# Fitting a nanobody to a loop-rich face of an integrase

This site on the integrase from Aureimonas pseudogalii poses a mixed chemical problem. It consists mostly of loops, where methionines and prolines lie among exposed backbone groups and charged side chains. A binder must cover the nonpolar patches while leaving the polar groups with partners or access to water.

Target sequence, possibly one domain of the protein: MQAALNAYHKETPFTALPSVTLPRASPPRTRFLSRAEAARLLLATRKMEDKEGARGIRRFVLIGLYTGTRSGAIRDLGWMPNVTGGWIDLDRGIFHRRPEGEVETKKRKPSSRIPDRLADTLRRWRDADMNPPAREDGTTPAPIPFVIHYRGVRAQSQRKSWVEACRIAKLDGTVTPHILRHTAVTWMMLAGNDPYDVSSYVGMSVKMLDEVYGHHHPDHQKAIASKIGRR

Starting nanobody: QVQLVESGGGLVQAGGSLRLSCAASGSISSDNSMGWYRQAPGKQRELVAAITGRGTTYYADSVKGRFTLSRDNAKNTVYLQMNSLKPEDTAVYYCNVFGDEGYWGQGTQVTVSS

Predicted complex (target, then binder):
């Protein structure tokens, strides 16, 4: 029953399909955004009435999608080395995911190369935040060393802005910010990147990549065995 | 309240050196990052260099290798050693404390004659 229903509907991959034979476990499937859904989410951030919240969530979404960085780490990013979160080193082209002085833990937070597609955007954001223009009264606002901020201070939460952006983008209510990392990793795997390289870039084990994201690959078990030792 | 006092500006010939100081007083944590900005006539204020409470430094590309930022946490003072000065370095230099409540100094003029 389930196989026939799934075969019947395989030409509509985003359509909800009936599930059958739930006792025969298959690898877990991780919800990720389609390209169209990601585009709607980004467009939604331009339609939000709260422009401070819109800036914050737009930056949050782009960084998440391009780097696969965990949501909490995105929130804590700075433009300079700091003791609270990671930071974006545009001069060296390095995305640091750990705060100054933090040692590596079992939850890996690797430094990685800034994606070329994101670099110019990050430079514009850094300039706007760190080199603010004078106000009309001649005073200069304080520089903002935080990537995700609201009215000049570190934003404490993206929850309200996330919910509003998803509402405008017409994404279902089960979509959480963690989907950004799942989407980024899924897209990296679908693009044919070496799982070892993806593992090193996002700080996720090859085993986790295989178990959670590899089931879409035609040679899932074969791919893991042949690629684990490759750079 | 935090007060920032810049000193060490002045007139110098191209190729010369100056040492700027910024002493911070008041309620400031040694964990706060501090830095130097500059603003030339007709230009926006730009970050020149910054140093964290742990001593990690950041420099704008235009000054790397010529400027050195250091910090004396006991005195809550940062120092900007500016070597090989160029006419393009002419600006008012401002000390800054970073954080949710950032603070500016009053500025000190640096003029580099050719």

All structures are computed, and each effect comes from comparing predicted interfaces, not from measurement. Numbering is sequential along each chain, with no antibody scheme applied. The baseline is the best design so far, and only mutations from steps that improve on it carry forward.

## 1. S33F+T52Y+R54N+F98Y

The predicted verdict on S33F+T52Y+R54N+F98Y is a large loss. In the baseline, binder Thr52 hydrogen-bonds to target Glu100, while binder Phe98 lies against target Met80, Met130, Pro143 and Pro145. The variant has no reliable placement. New rings at 33 and 52 may crowd the target loop around Pro81.

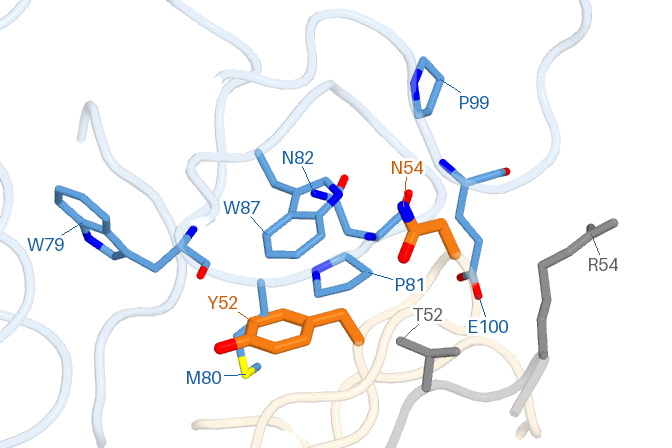
T52Y+R54N overlaid on the baseline pose near target Pro81 and Glu100, with old side chains gray, new ones orange and target residues blue. The close-ups each come from a single predicted structure, whose polar contacts are dashed; some don't hold up in repeat predictions, and the text doesn't count them.

## 2. G99Y+D100I

In terms of predicted binding, G99Y+D100I is a major setback. Binder Asp100, in CDR3, contacts target Phe146 and Val153 and hydrogen-bonds to the backbone of target Arg154. The new contacts are uncertain, but isoleucine cannot supply that side-chain bond, and replacing glycine may restrict the loop.

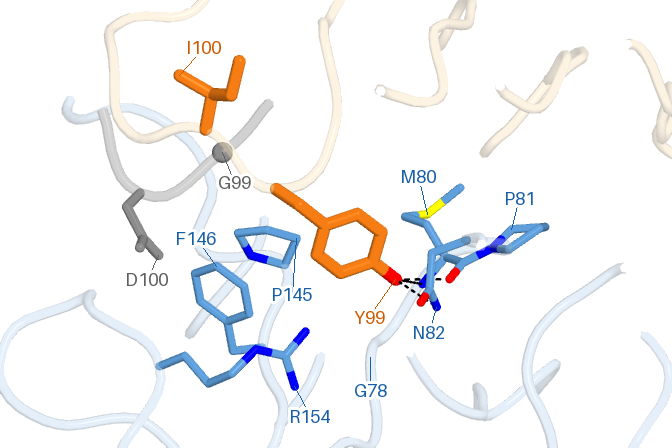
G99Y+D100I beside target Pro145, Phe146 and Arg154.

## 3. D31T+T52S+G53S+G99S

With D31T+T52S+G53S+G99S installed, the nanobody is predicted to bind better, and it becomes the baseline. In CDR1, Thr31 rests on target Val83, where aspartate had no steady partner. Binder Ser52 keeps the contacts with target Pro81 and Glu100, while Ser53 and Ser99 only graze the target.

Elsewhere, binder Ser33 gains a hydrogen bond to the Pro81 backbone, and target Met80 trades contact with binder Phe98 for Tyr58. Fuller coverage of this loop may explain the gain, though no mutation is isolated.

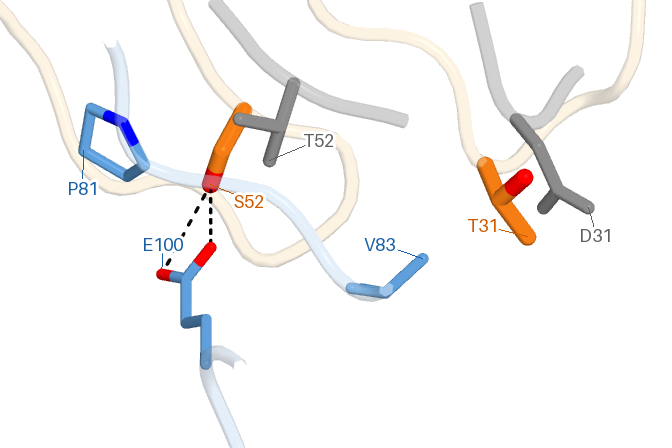
T52S+D31T with target Pro81, Val83 and Glu100.

## 4. A50T+S99D

Assessed for binding, A50T+S99D is computed to be far weaker than the baseline. Binder Ala50 only brushes target Met80, as binder Ser99 does target Pro145 and Phe146. No dependable pose emerges. A carboxylate beside those nonpolar rings may be costly, as may branching at 50.

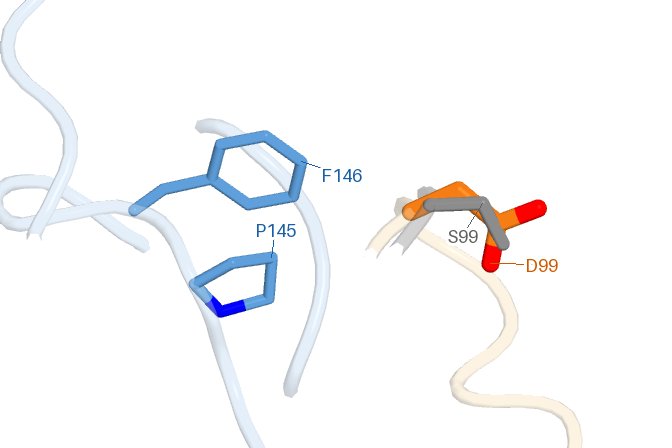
S99D overlaid on the baseline pose near target Pro145 and Phe146.

## 5. S33D+S52K+T56S+F98N

Carrying S33D+S52K+T56S+F98N, the binder is expected to attach far less firmly. Its position is unresolved. The mutations alter both binder residues that hydrogen-bond to target Glu100, Ser52 and Thr56, and a small amide at 98 probably covers target Met130, Pro143 and Pro145 poorly.

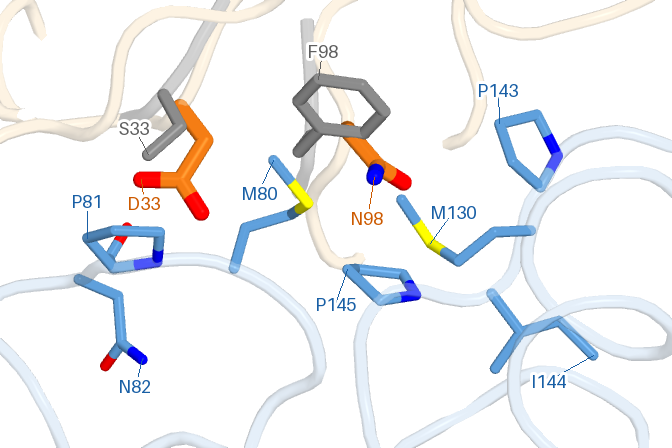
F98N+S33D overlaid on the baseline pose near target Pro81, Met130 and Pro143.

## 6. A50I+F98W

For A50I+F98W, the computed verdict is a loss. Binder Ile50 meets target Met80 more fully than alanine does, and Trp98 adds target Trp79 and Met80 to phenylalanine's contacts. However, binder Ser33 loses its bond to the target backbone. The added bulk may shift the fit, offsetting the extra packing.

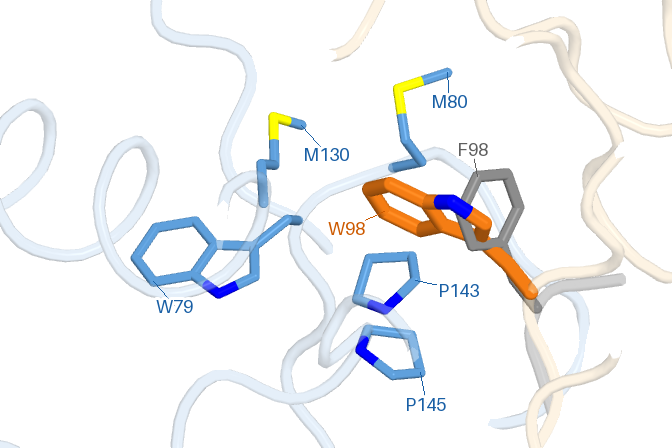
F98W among target Trp79, Met80, Met130, Pro143 and Pro145.

## 7. S53A+Y58K+D100E+Y103F

In modelled binding, S53A+Y58K+D100E+Y103F is about level with the baseline, which stays. Binder Tyr58 lies against target Met80 and Asp91. Lysine instead forms a salt bridge with Asp91 but approaches the positive target Arg126, and these effects may cancel. Glutamate at binder position 100 preserves contact with target Phe146, while positions 53 and 103 remain peripheral.

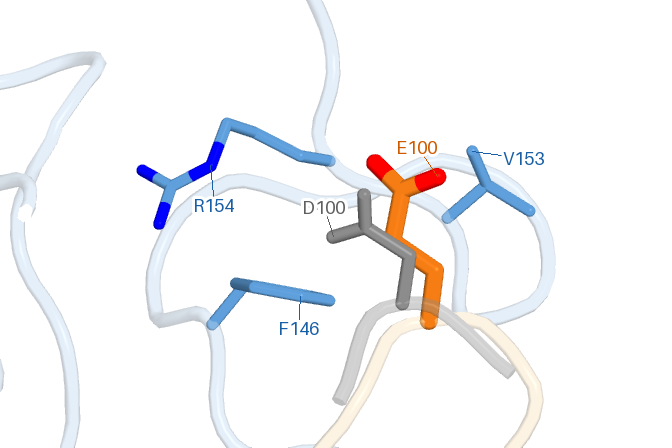
D100E beside target Phe146, Val153 and Arg154.

## 8. S33A+S53T+D100V+Y103L

With S33A+S53T+D100V+Y103L in place, the prediction is a far inferior binder. Alanine removes the hydroxyl that bonds to the backbone of target Pro81, and valine replaces the aspartate beside target Phe146. Either polar group could matter, but without a trustworthy pose the cause stays open.

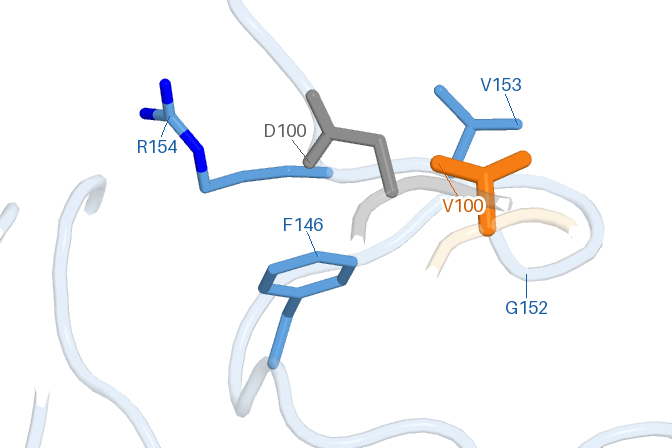
D100V near target Phe146, Val153 and Arg154.

## 9. S33Y+S53Y+Y58L+F98I

The S33Y+S53Y+Y58L+F98I variant is predicted to bind less strongly than the baseline. Binder Tyr33 extends serine's backbone bonding from target Pro81 to Met80, and Ile98 keeps phenylalanine's partners. Binder Tyr53 finds no steady partner, Leu58 gives up target Asp91, and binder Ser52 slips off Pro81. These losses may outweigh the additions.

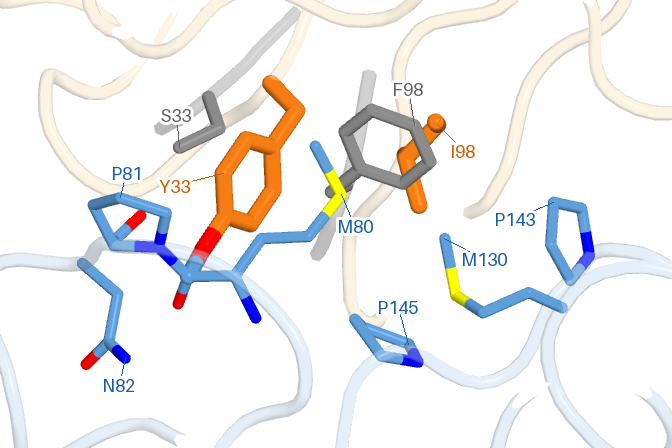
F98I+S33Y with target Met80, Pro81, Met130 and Pro143.

## 10. Y58R+E101P

Carrying Y58R+E101P, the binder is expected to attach much more firmly, and both mutations join the baseline. Binder Arg58 loses tyrosine's packing against target Met80 and Asp91 and sits near the like-charged target Arg126, so its contacts do not explain the gain.

Binder Pro101 skims target Val153, where glutamate had no steady contact. Next door, binder Asp100 regains Val153 and its bond to the target Arg154 backbone, and binder Ala50 settles against Met80. Proline may hold CDR3 in a favorable shape, although the two mutations cannot be separated here.

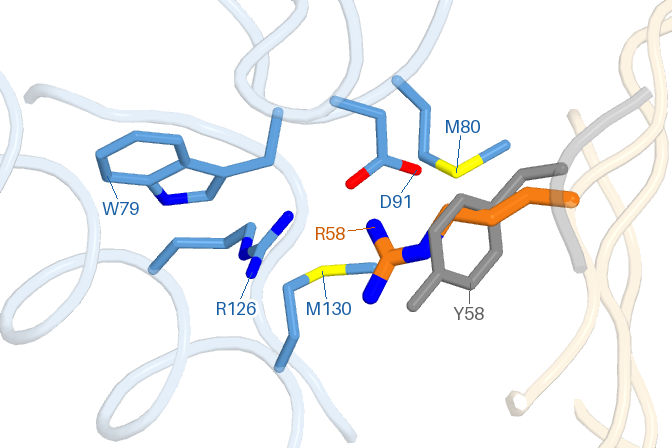
Y58R near target Met80, Asp91 and Arg126.

## 11. T31N+S52M+T56W+Y103V

The modelled verdict on T31N+S52M+T56W+Y103V is a loss. Binder Asn31 retains target Val83. Binder Met52 and Trp56 keep target Pro81 and reach target Met80 and Trp87, respectively, but both hydrogen bonds to target Glu100 disappear. Binder Arg54 also leaves target Val83 and Gly101. Nonpolar bulk seems a poor substitute for hydroxyls facing a carboxylate.

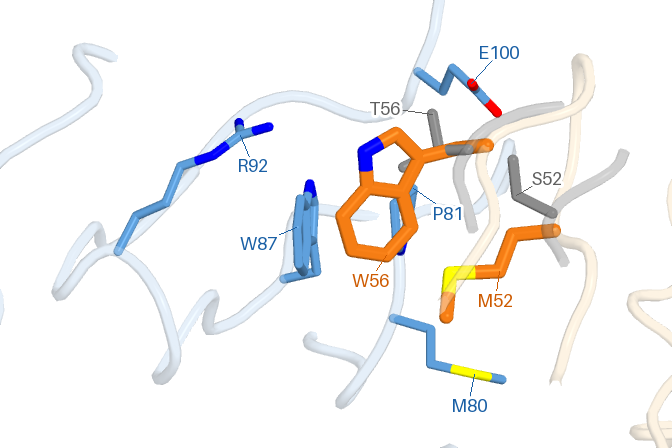
T56W+S52M with target Met80, Pro81, Trp87 and Glu100.

## 12. S33R+S52T+R58Y+D100T

For predicted binding, S33R+S52T+R58Y+D100T falls far behind the baseline. No credible pose results. Binder Thr52 and Tyr58 are both tolerated in the starting design, so suspicion falls more on the long, charged Arg33 near target Met80 and on losing the aspartate that bonds to target Arg154.

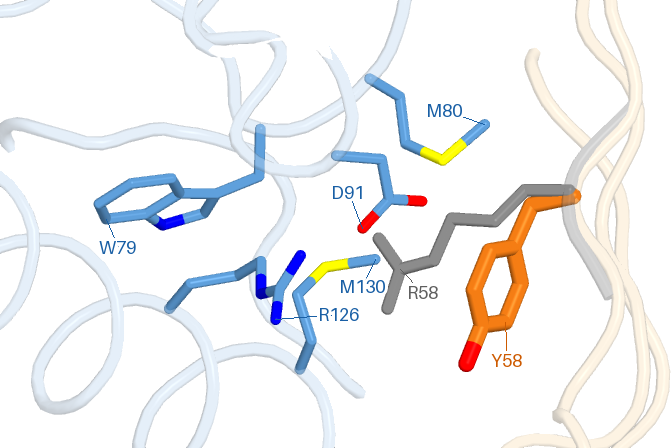
R58Y overlaid on the baseline pose near target Met80, Asp91 and Arg126.

## 13. T31S+S52R+R54S+F98L

With T31S+S52R+R54S+F98L installed, the nanobody is expected to be a much poorer binder. Its placement is uncertain. Shortening binder Thr31 and Arg54 may uncover target Val83, while arginine at 52 may be too long for serine's place despite complementing the charge of target Glu100.

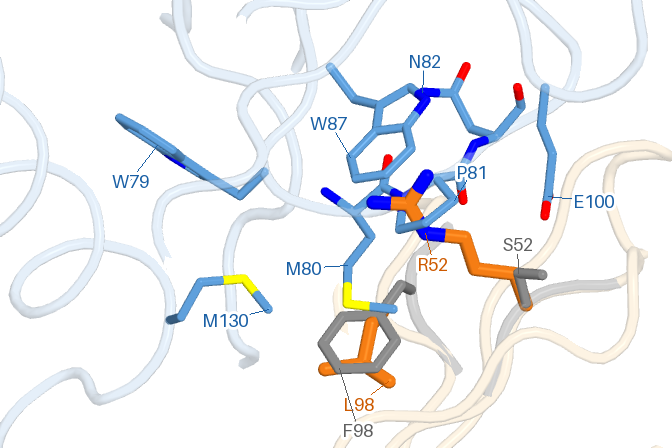
F98L+S52R overlaid on the baseline pose near target Pro81, Glu100 and Met130.

## 14. S33A+A50K+I51D+F98W

Binding of the S33A+A50K+I51D+F98W variant is computed to be far weaker. Lysine puts a long, charged chain where binder Ala50 meets target Met80. Binder Ile51 has little target contact, and this position usually faces a nanobody's core, so aspartate may disturb CDR2. No reliable pose is available to check either idea.

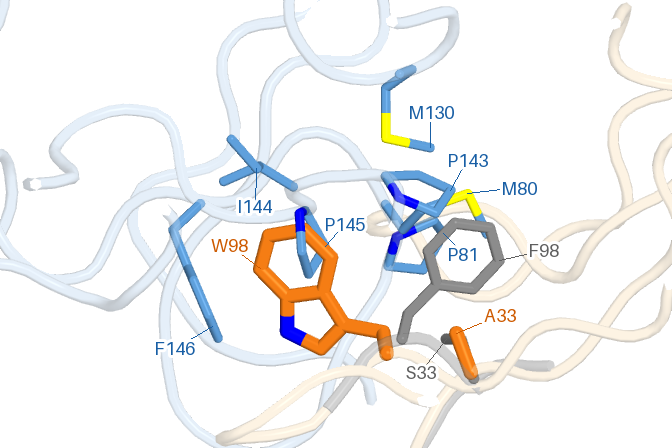
F98W+S33A overlaid on the baseline pose near target Pro81, Met130 and Pro145.

## 15. S52D+R58Y+D100H+P101S

Carrying S52D+R58Y+D100H+P101S, the binder is predicted to hold far less firmly. The new contacts are unresolved. Aspartate at 52 probably repels target Glu100, which serine hydrogen-bonds, and replacing binder Asp100 and Pro101 may release target Val153 and Arg154.

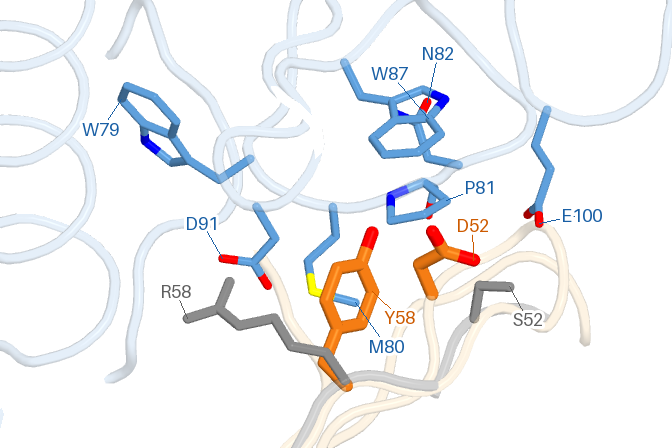
R58Y+S52D overlaid on the baseline pose near target Pro81, Asp91 and Glu100.

## 16. S52L+R54K+T56V+F98L

The computed verdict on S52L+R54K+T56V+F98L is a large loss. The variant cannot be placed with confidence. As in step 11, both hydroxyls serving target Glu100 are gone, a plausible cause, though the mutations at 54 and 98 may contribute.

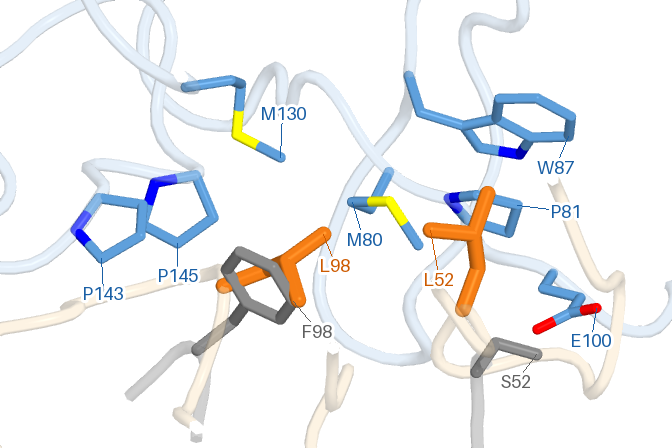
F98L+S52L overlaid on the baseline pose near target Glu100, Met130 and Pro143.

## 17. F98R+D100Y

In terms of expected binding, F98R+D100Y is a long way back from the baseline. Arginine brings charge to the nonpolar patch of target Met130, Pro143 and Pro145, and tyrosine removes the carboxylate facing the target Arg154 backbone. Both may hurt, but no dependable pose shows how.

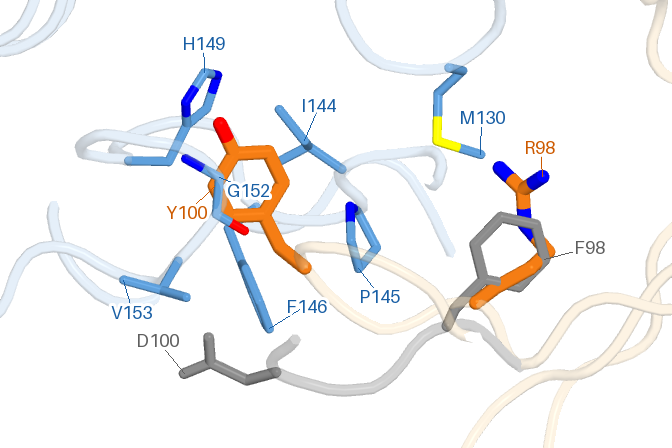
D100Y+F98R overlaid on the baseline pose near target Met130, Pro145, Phe146 and Val153.

## The final design and what the target favors

The best design comes from step 10. It carries D31T+T52S+G53S+Y58R+G99S+E101P, has a confidently modelled interface, and is predicted to bind far better than the start.

Final sequence: QVQLVESGGGLVQAGGSLRLSCAASGSISSTNSMGWYRQAPGKQRELVAAISSRGTTRYADSVKGRFTLSRDNAKNTVYLQMNSLKPEDTAVYYCNVFSDPGYWGQGTQVTVSS

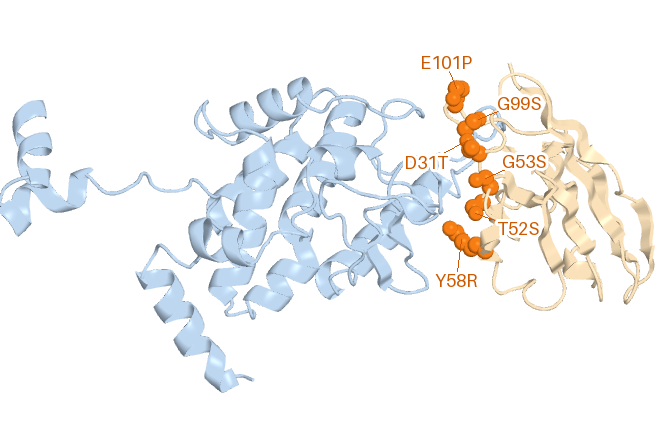
The final complex, with the target pale blue, the binder pale orange and side chains that differ from the start as orange spheres.

Much of the modelled interface rests on framework residues that no step varies. Binder Tyr37, Gln44, Leu47 and Trp104 hydrogen-bond along the target stretch from Met130 to Pro141, and Tyr37 and Trp104 also cover target Pro143.

In the binder's CDR1 and CDR2, the predictions favor small hydroxyl side chains at 52 and 56 for target Glu100, alanine at 50 against target Met80, and Thr31 and Arg54 over target Val83. In CDR3, they favor Phe98 on the methionine and proline patch, and Asp100 facing the target Arg154 backbone. Binder Arg58 and Pro101 are favored as a pair.

The predictions discourage bulk or charge at binder positions 33, 50 and 52, and replacing Phe98 or the acid at 100. Every step combines mutations, so each preference is an inference. Overall, the predictions favor compact side chains that preserve hydrogen bonds over larger ones that merely add contact.